User: My target is a PQQ-binding-like beta-propeller repeat protein from Streptomyces: MGADGTLRRLFPHSWVPQEHHFGGPAVEIGQSLVYAGTVHHGHGLQPGGAYVVRRSLNGAVQWEYRTDHPATALDADEETVYVAYNSGALTALDADNGSMRWHTELEVDGVPTTALSLAVAPRGHLLVGTVDGRILECSVRQ

My starting design is a 70-residue minibinder: KTRKAKVDFYFPKAGKKEASSFMAEVEFPEEAVETIERLQKEAEGDDELKAALTKVVLQFPKAMKLKFVN

Co-folded model of the target and the binder:
Amino acid sequence: MGADGTLRRLFPHSWVPQEHHFGGPAVEIGQSLVYAGTVHHGHGLQPGGAYVVRRSLNGAVQWEYRTDHPATALDADEETVYVAYNSGALTALDADNGSMRWHTELEVDGVPTTALSLAVAPRGHLLVGTVDGRILECSVRQ
Amino acid sequence: KTRKAKVDFYFPKAGKKEASSFMAEVEFPEEAVETIERLQKEAEGDDELKAALTKVVLQFPKAMKLKFVN
């Protein structure tokens, strides 16, 4: 992404003959990009075929987190990557190494929901826009 | 089941681009309007919260419609 607002290619996403990759949400943190995606082999998404990856702007992979469900929303700060999934899960990943710090299932008034948007807010909060049309202000400090 | 709320969209400085803002009326599910209005009041003088609210609203369900306020 160019500093003057023009689009440019940062690095190629590698393809192998048997794999089909589909994109998901992305965010830039520091001098890197964190993005989600899925890969499958002709029969749809298999267990472990969804991922969240952090790559430097030069393309080097810093870490990869594999999961079973595609991400629906993602945002991050310098310490933590927050990822929501089509299953209704929300996870916090360590921004430096991709290890899961915690996992939860989103609910509103006891009813499961899915996040369609996430934004890191100040003072340890996360704003969540849900598929059922609500906006949640969640405390995410442990 | 929808209501309109005015949103002060705020985009912090990014690279060479200076910070900018604009106001638009956004149609939300009624359940979200009270929270949007509360958060905008809390965001007075808090550019980080303004930016977070902008981000969550812009990514909110595709059925939402924007109308710019001059």
């Amino acid at each position: 992404m160019g500093a003057d607002g023009t689009l440019r290619r940062l690095f190629p996403h590698s393809w192998v003959p048997q794999e089909h990759h589909f994109g998901g949400p992305a965010v830039e943190i520091g001098q890197s990009l964190v993005y989600a995606g899925t890969v499958h082999h002709g029969h749809g998404l298999q267990p472990g075929g969804a991922y969240v990856v952090r790559r430097s702007l030069n393309g080097a992979v810093q870490w990869e987190y594999r999961t079973d469900h595609p991400a629906t929303a993602l945002d991050a700060d310098e310490e933590t990557v927050y990822v929501a999934y089509n299953s209704g899960a929300l996870t916090a990943l360590d921004a430096d190494n991709g290890s899961m710090r915690w996992h939860t299932e989103l609910e509103v008034d006891g009813v499961p929901t899915t996040a369609l948007s996430l934004a890191v807010a100040p003072r340890g909060h996360l704003l969540v826009g849900t598929v059922d049309g609500r906006i949640l202000e969640c405390s995410v400090r442990q | 089941k929808t209501r309109k709320a005015k949103v002060d969209f705020y985009f912090p400085k990014a690279g060479k681009k200076e910070a900018s803002s604009f106001m638009a009326e956004v149609e939300f599910p009624e359940e979200a309007v009270e929270t949007i209005e509360r958060l905008q009041k809390e965001a007075e003088g808090d550019d980080e919260l303004k930016a977070a609210l902008t981000k969550v609203v812009l990514q909110f369900p595709k059925a939402m419609k924007l109308k710019f306020v001059n």

Where do they meet?

Model: Two binder helices lie across the target's strands, covering hydrophobic Leu127 and Ile135. The target also presents Ser117, Pro122 and Gly133, along with charged Asp75, Arg123, Arg134 and Glu137. All structures and binding effects here are computed, not measured.

User: Does the P29A design bind more or less avidly than the start?

Model: Less avidly, by prediction, so the start remains the incumbent. Binder Pro29 rests against target Gly133, which alanine hardly reaches, and binder Glu31 loses contact with target Arg134. The proline ring may help seat this edge.

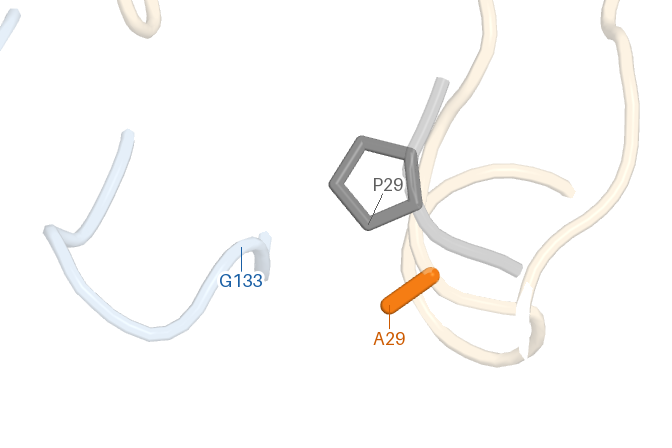
P29A beside target Gly133, with the old side chain gray, the new one orange and target residues blue. These views use one predicted model apiece and draw its polar contacts as dashes; some don't hold up in repeat predictions, and the text doesn't count them.

User: Is L49K with V56W expected to increase affinity?

Model: No, a large decrease is expected. Binder Leu49 originally meets target Pro122, while Val56 nestles against target Ser117, Leu127 and Val128. The mutant cannot be placed reliably. Tryptophan may be too bulky, but neither mutation can be blamed alone.

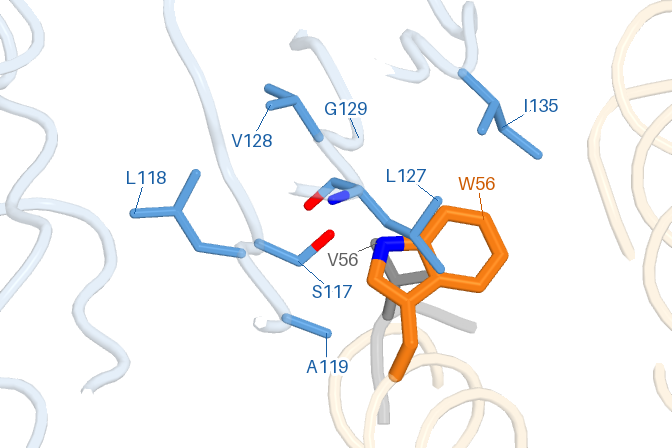
V56W among target Ser117, Leu127, Val128 and their neighbours.

User: Is Q59G worth synthesizing for tighter binding?

Model: Likely yes: predicted binding improves, making this the incumbent. Binder Gln59 leans on target Ser117, whereas glycine only grazes it and Leu116. Binder Ala32 also loses contact with target Ile135. These losses don't explain the gain.

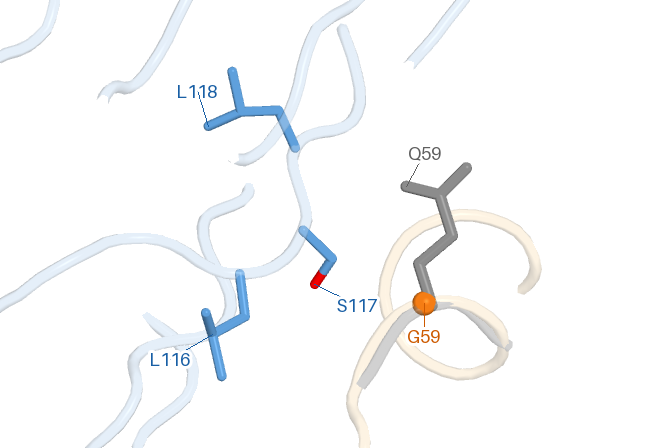
Q59G near target Leu116, Ser117 and Leu118.

User: Real talk, is L49K alone bad news?

Model: Yes, modelled binding suffers. Lysine keeps leucine's contact with target Pro122 and forms a salt bridge to Glu137, but sits near positive Arg123. A charge may suit this spot less than leucine's hydrocarbon does.

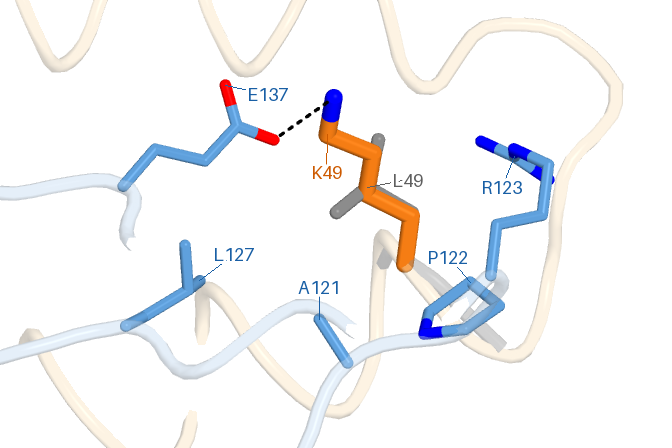
L49K with target Pro122, Arg123 and Glu137.

User: Does K55E improve binding, or is it a liability?

Model: Neither; it is predicted to be neutral, so the binder keeps Lys55. Glutamate still touches target Ala119, but replaces the salt bridge to Asp75 with neighbouring negative charges. That bridge apparently contributes little.

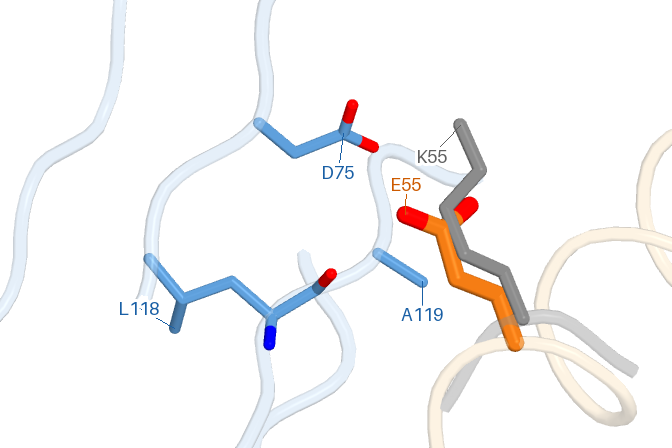
K55E beside target Asp75 and Ala119.

User: Does E48K with K55I bind more or less avidly than the incumbent?

Model: Far less avidly, in the prediction. Binder position 48 still touches target Pro122, and position 55 keeps target Ala119 while losing the Asp75 bridge. Binder Val56 shifts its packing from target Ser117 and Val128 to Leu118 and Ile135. The helix may sit differently, though the mutations' separate roles are unresolved.

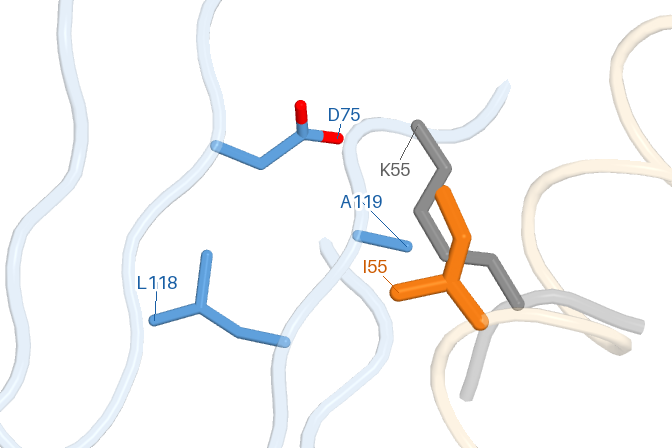
K55I beside target Asp75 and Ala119.

User: Is E31K expected to raise affinity?

Model: Yes, an increase is expected, and it joins Q59G in the incumbent. Like glutamate, lysine lies against target Arg134, now pairing like charges. Binder Ala32 and Val56 both gain contact with target Ile135, which may outweigh the repulsion.

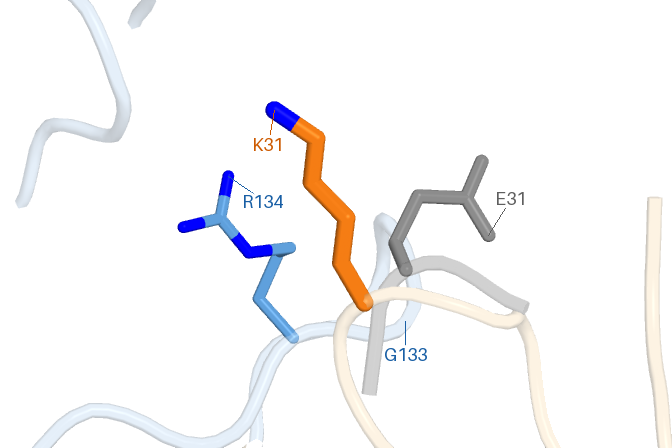
E31K near target Gly133 and Arg134.

User: On this incumbent, is L49K worth synthesizing?

Model: No, it is again predicted to bind worse. Lysine retains target Pro122 and bridges to Glu137. Binder Leu53 gains target Leu127, while binder Val56 loses target Ile135. The salt bridge seems insufficient compensation for removing leucine.

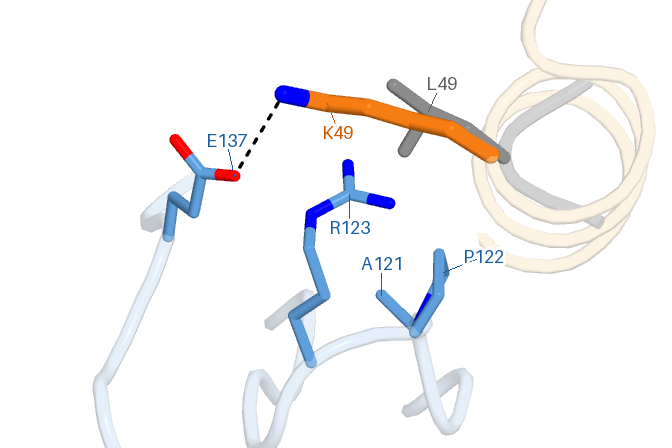
L49K with target Ala121, Pro122, Arg123 and Glu137.

User: Is F60M bad news for binding?

Model: No, the prediction is neutral, and the binder keeps Phe60. Methionine preserves the ring's contacts with target Gly129 and Ile135 and adds Gly133, although binder Val56 loses target Ile135. A flexible hydrophobic side chain can apparently stand in for the ring.

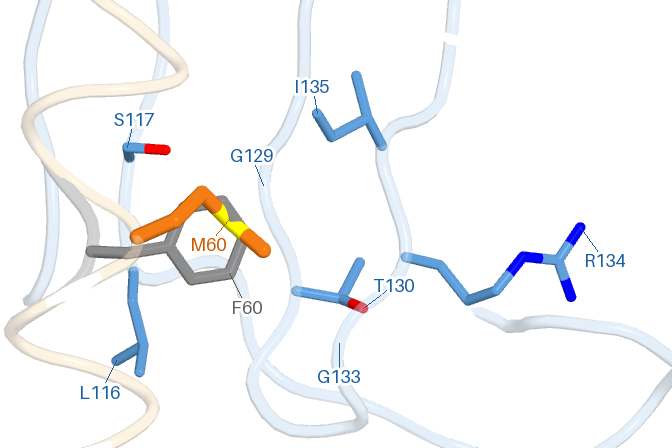
F60M among target Gly129, Gly133 and Ile135.

User: Is L49Y an improvement or a liability?

Model: A predicted liability. Tyrosine reaches beyond target Pro122 to Ala121 and Leu127, and hydrogen-bonds to Glu137. However, binder Arg38 loses its salt bridge to that glutamate, and binder Leu39 leaves target Leu127. The larger ring seems to gain contacts at its neighbours' expense.

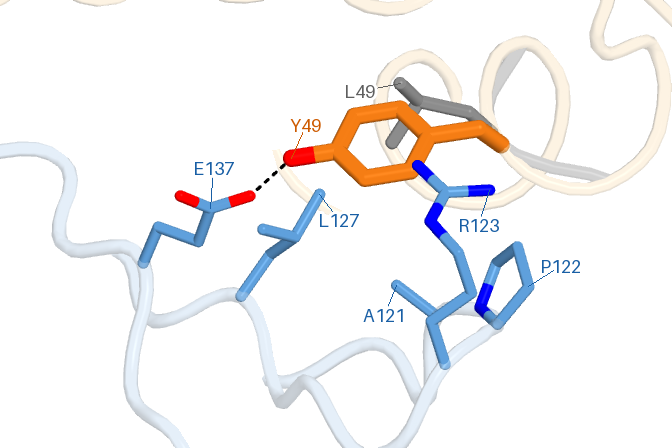
L49Y with target Ala121, Pro122, Leu127 and Glu137.

User: Does I36V with P61A bind more or less avidly?

Model: More avidly, as modelled, and both enter the incumbent. The smaller binder Val36 still touches target Ile135. Binder Pro61 only brushes target Leu116, and alanine there has no lasting contact.

Binder Ala32 trades target Ile135 for Arg134 and forms a backbone-to-backbone hydrogen bond with Gly133. Binder Thr35 hydrogen-bonds to the backbone of target Ile135, while binder Val56 loses touch with that residue. The first helix may settle closer, but neither mutation earns the credit alone.

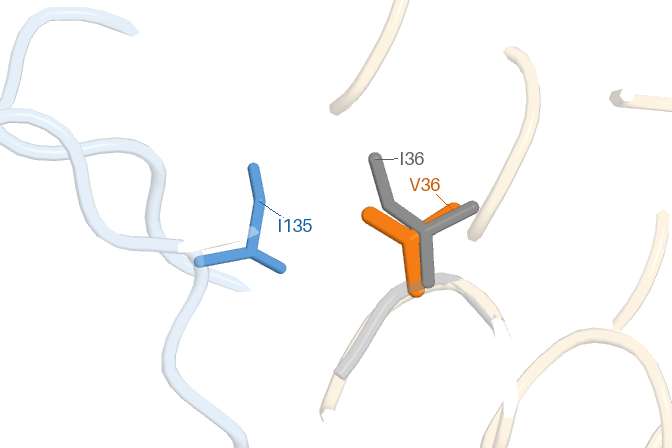
I36V against target Ile135.

User: Is F60A expected to increase affinity?

Model: No, a decrease is expected. In this incumbent, binder Phe60 covers target Gly129, Gly133, Arg134 and Ile135, with a backbone hydrogen bond to Ser117. Alanine merely skims that serine. Binder Ala32 loses its hydrogen bond, and binder Val56 and Met64 part from target Leu118 and Leu116, respectively. Bulk here probably supports the surrounding interface.

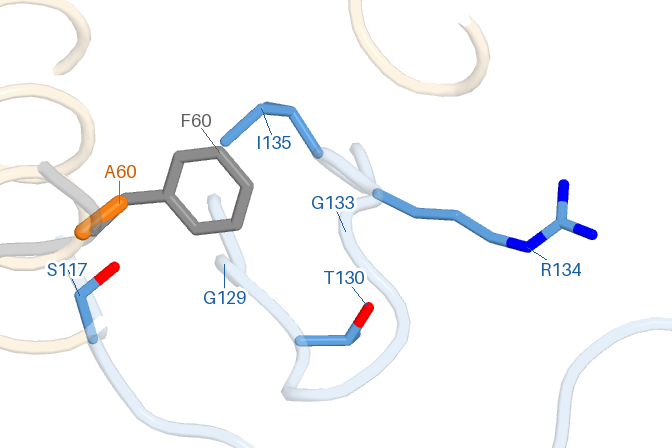
F60A with target Ser117, Gly129, Gly133 and Ile135.

User: Is T35I worth synthesizing for tighter binding?

Model: Probably not; computed binding looks unchanged, so binder Thr35 stays. Isoleucine still contacts target Ile135 but lacks the hydroxyl that bonds to its backbone. The bond from binder Ala32 to target Gly133 also disappears. Extra hydrophobic surface may offset these losses.

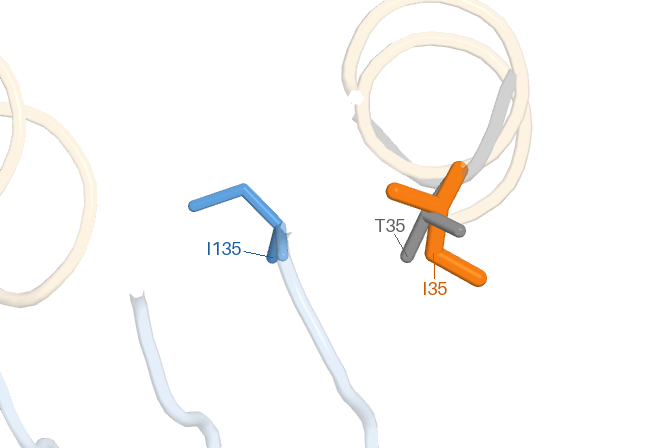
T35I against target Ile135.

User: Real talk, does E48Q hurt binding?

Model: No, it is predicted to be neutral, and the incumbent stands. Glutamine meets target Pro122 as glutamate does, suggesting that the negative charge is dispensable.

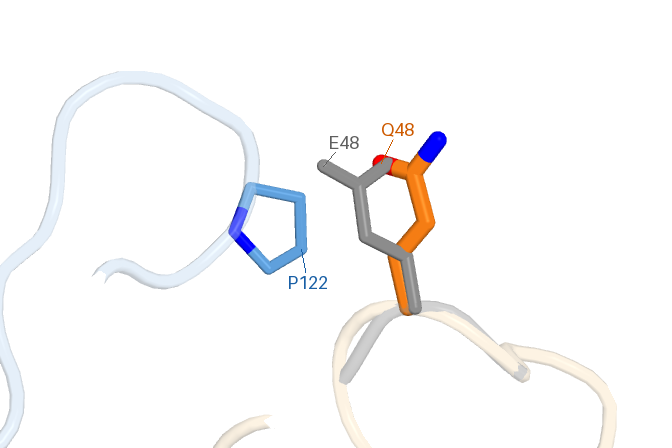
E48Q beside target Pro122.

User: Does V36Y improve binding, or is it a liability?

Model: It's a liability in the prediction. Valine sits against target Ile135, which tyrosine scarcely touches. Binder Phe28 and Ala32 pick up that contact, but binder Thr35 loses its hydrogen bond, and Leu39 and Val56 lose target Leu127 and Leu118, respectively. The ring probably fits poorly and displaces its neighbours.

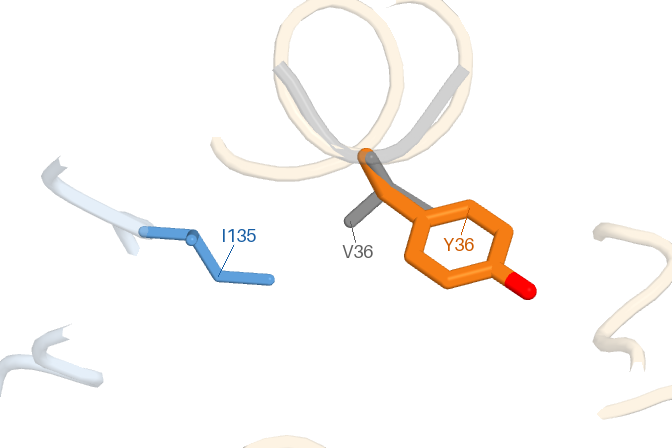
V36Y near target Ile135.

User: Does E48H bind more or less avidly than the incumbent?

Model: About equally, by prediction, so binder Glu48 stays. Histidine also rests on target Pro122, a contact that seems to accept several polar side chains.

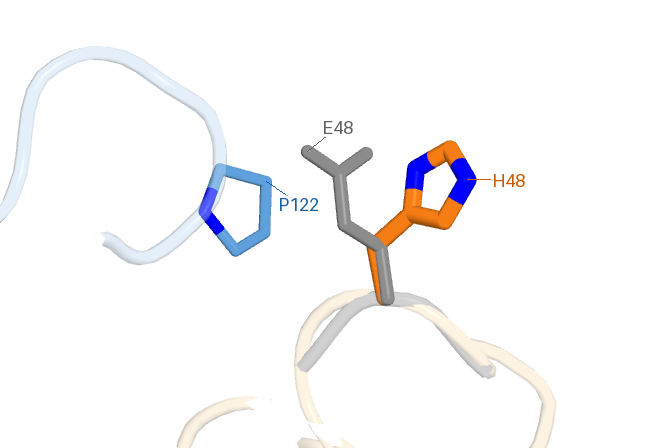
E48H beside target Pro122.

User: Which design is best overall, and what does this target want?

Model: The best carries E31K, I36V, Q59G and P61A. It is predicted to bind far better than the start, with a confidently modelled interface: KTRKAKVDFYFPKAGKKEASSFMAEVEFPEKAVETVERLQKEAEGDDELKAALTKVVLGFAKAMKLKFVN

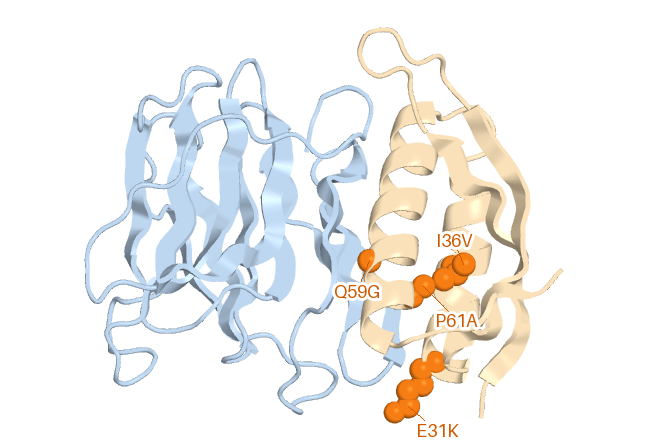
The final complex, with the target pale blue, the binder pale orange and side chains that differ from the start as orange spheres.

The predictions favor hydrophobic coverage around target Leu127 and Ile135. On the binder, that means a compact aliphatic residue at 36 and a substantial hydrophobic one at 60, phenylalanine or methionine. Binder Leu39 and Val56 also cover this patch, though neither is tested alone. Nearby, the predictions prefer binder Pro29 against target Gly133 and binder Leu49 against target Pro122.

They also favor binder Gly59, Lys31, and Val36 paired with Ala61. Position 35 accepts threonine or isoleucine, 48 accepts glutamate, glutamine or histidine, and 55 accepts either charge.

They argue against alanine at 29 or 60, tyrosine at 36 or 49, lysine at 49 with or without V56W, and E48K combined with K55I. Across these designs, side-chain fit appears to matter more for predicted binding than pairing opposite charges.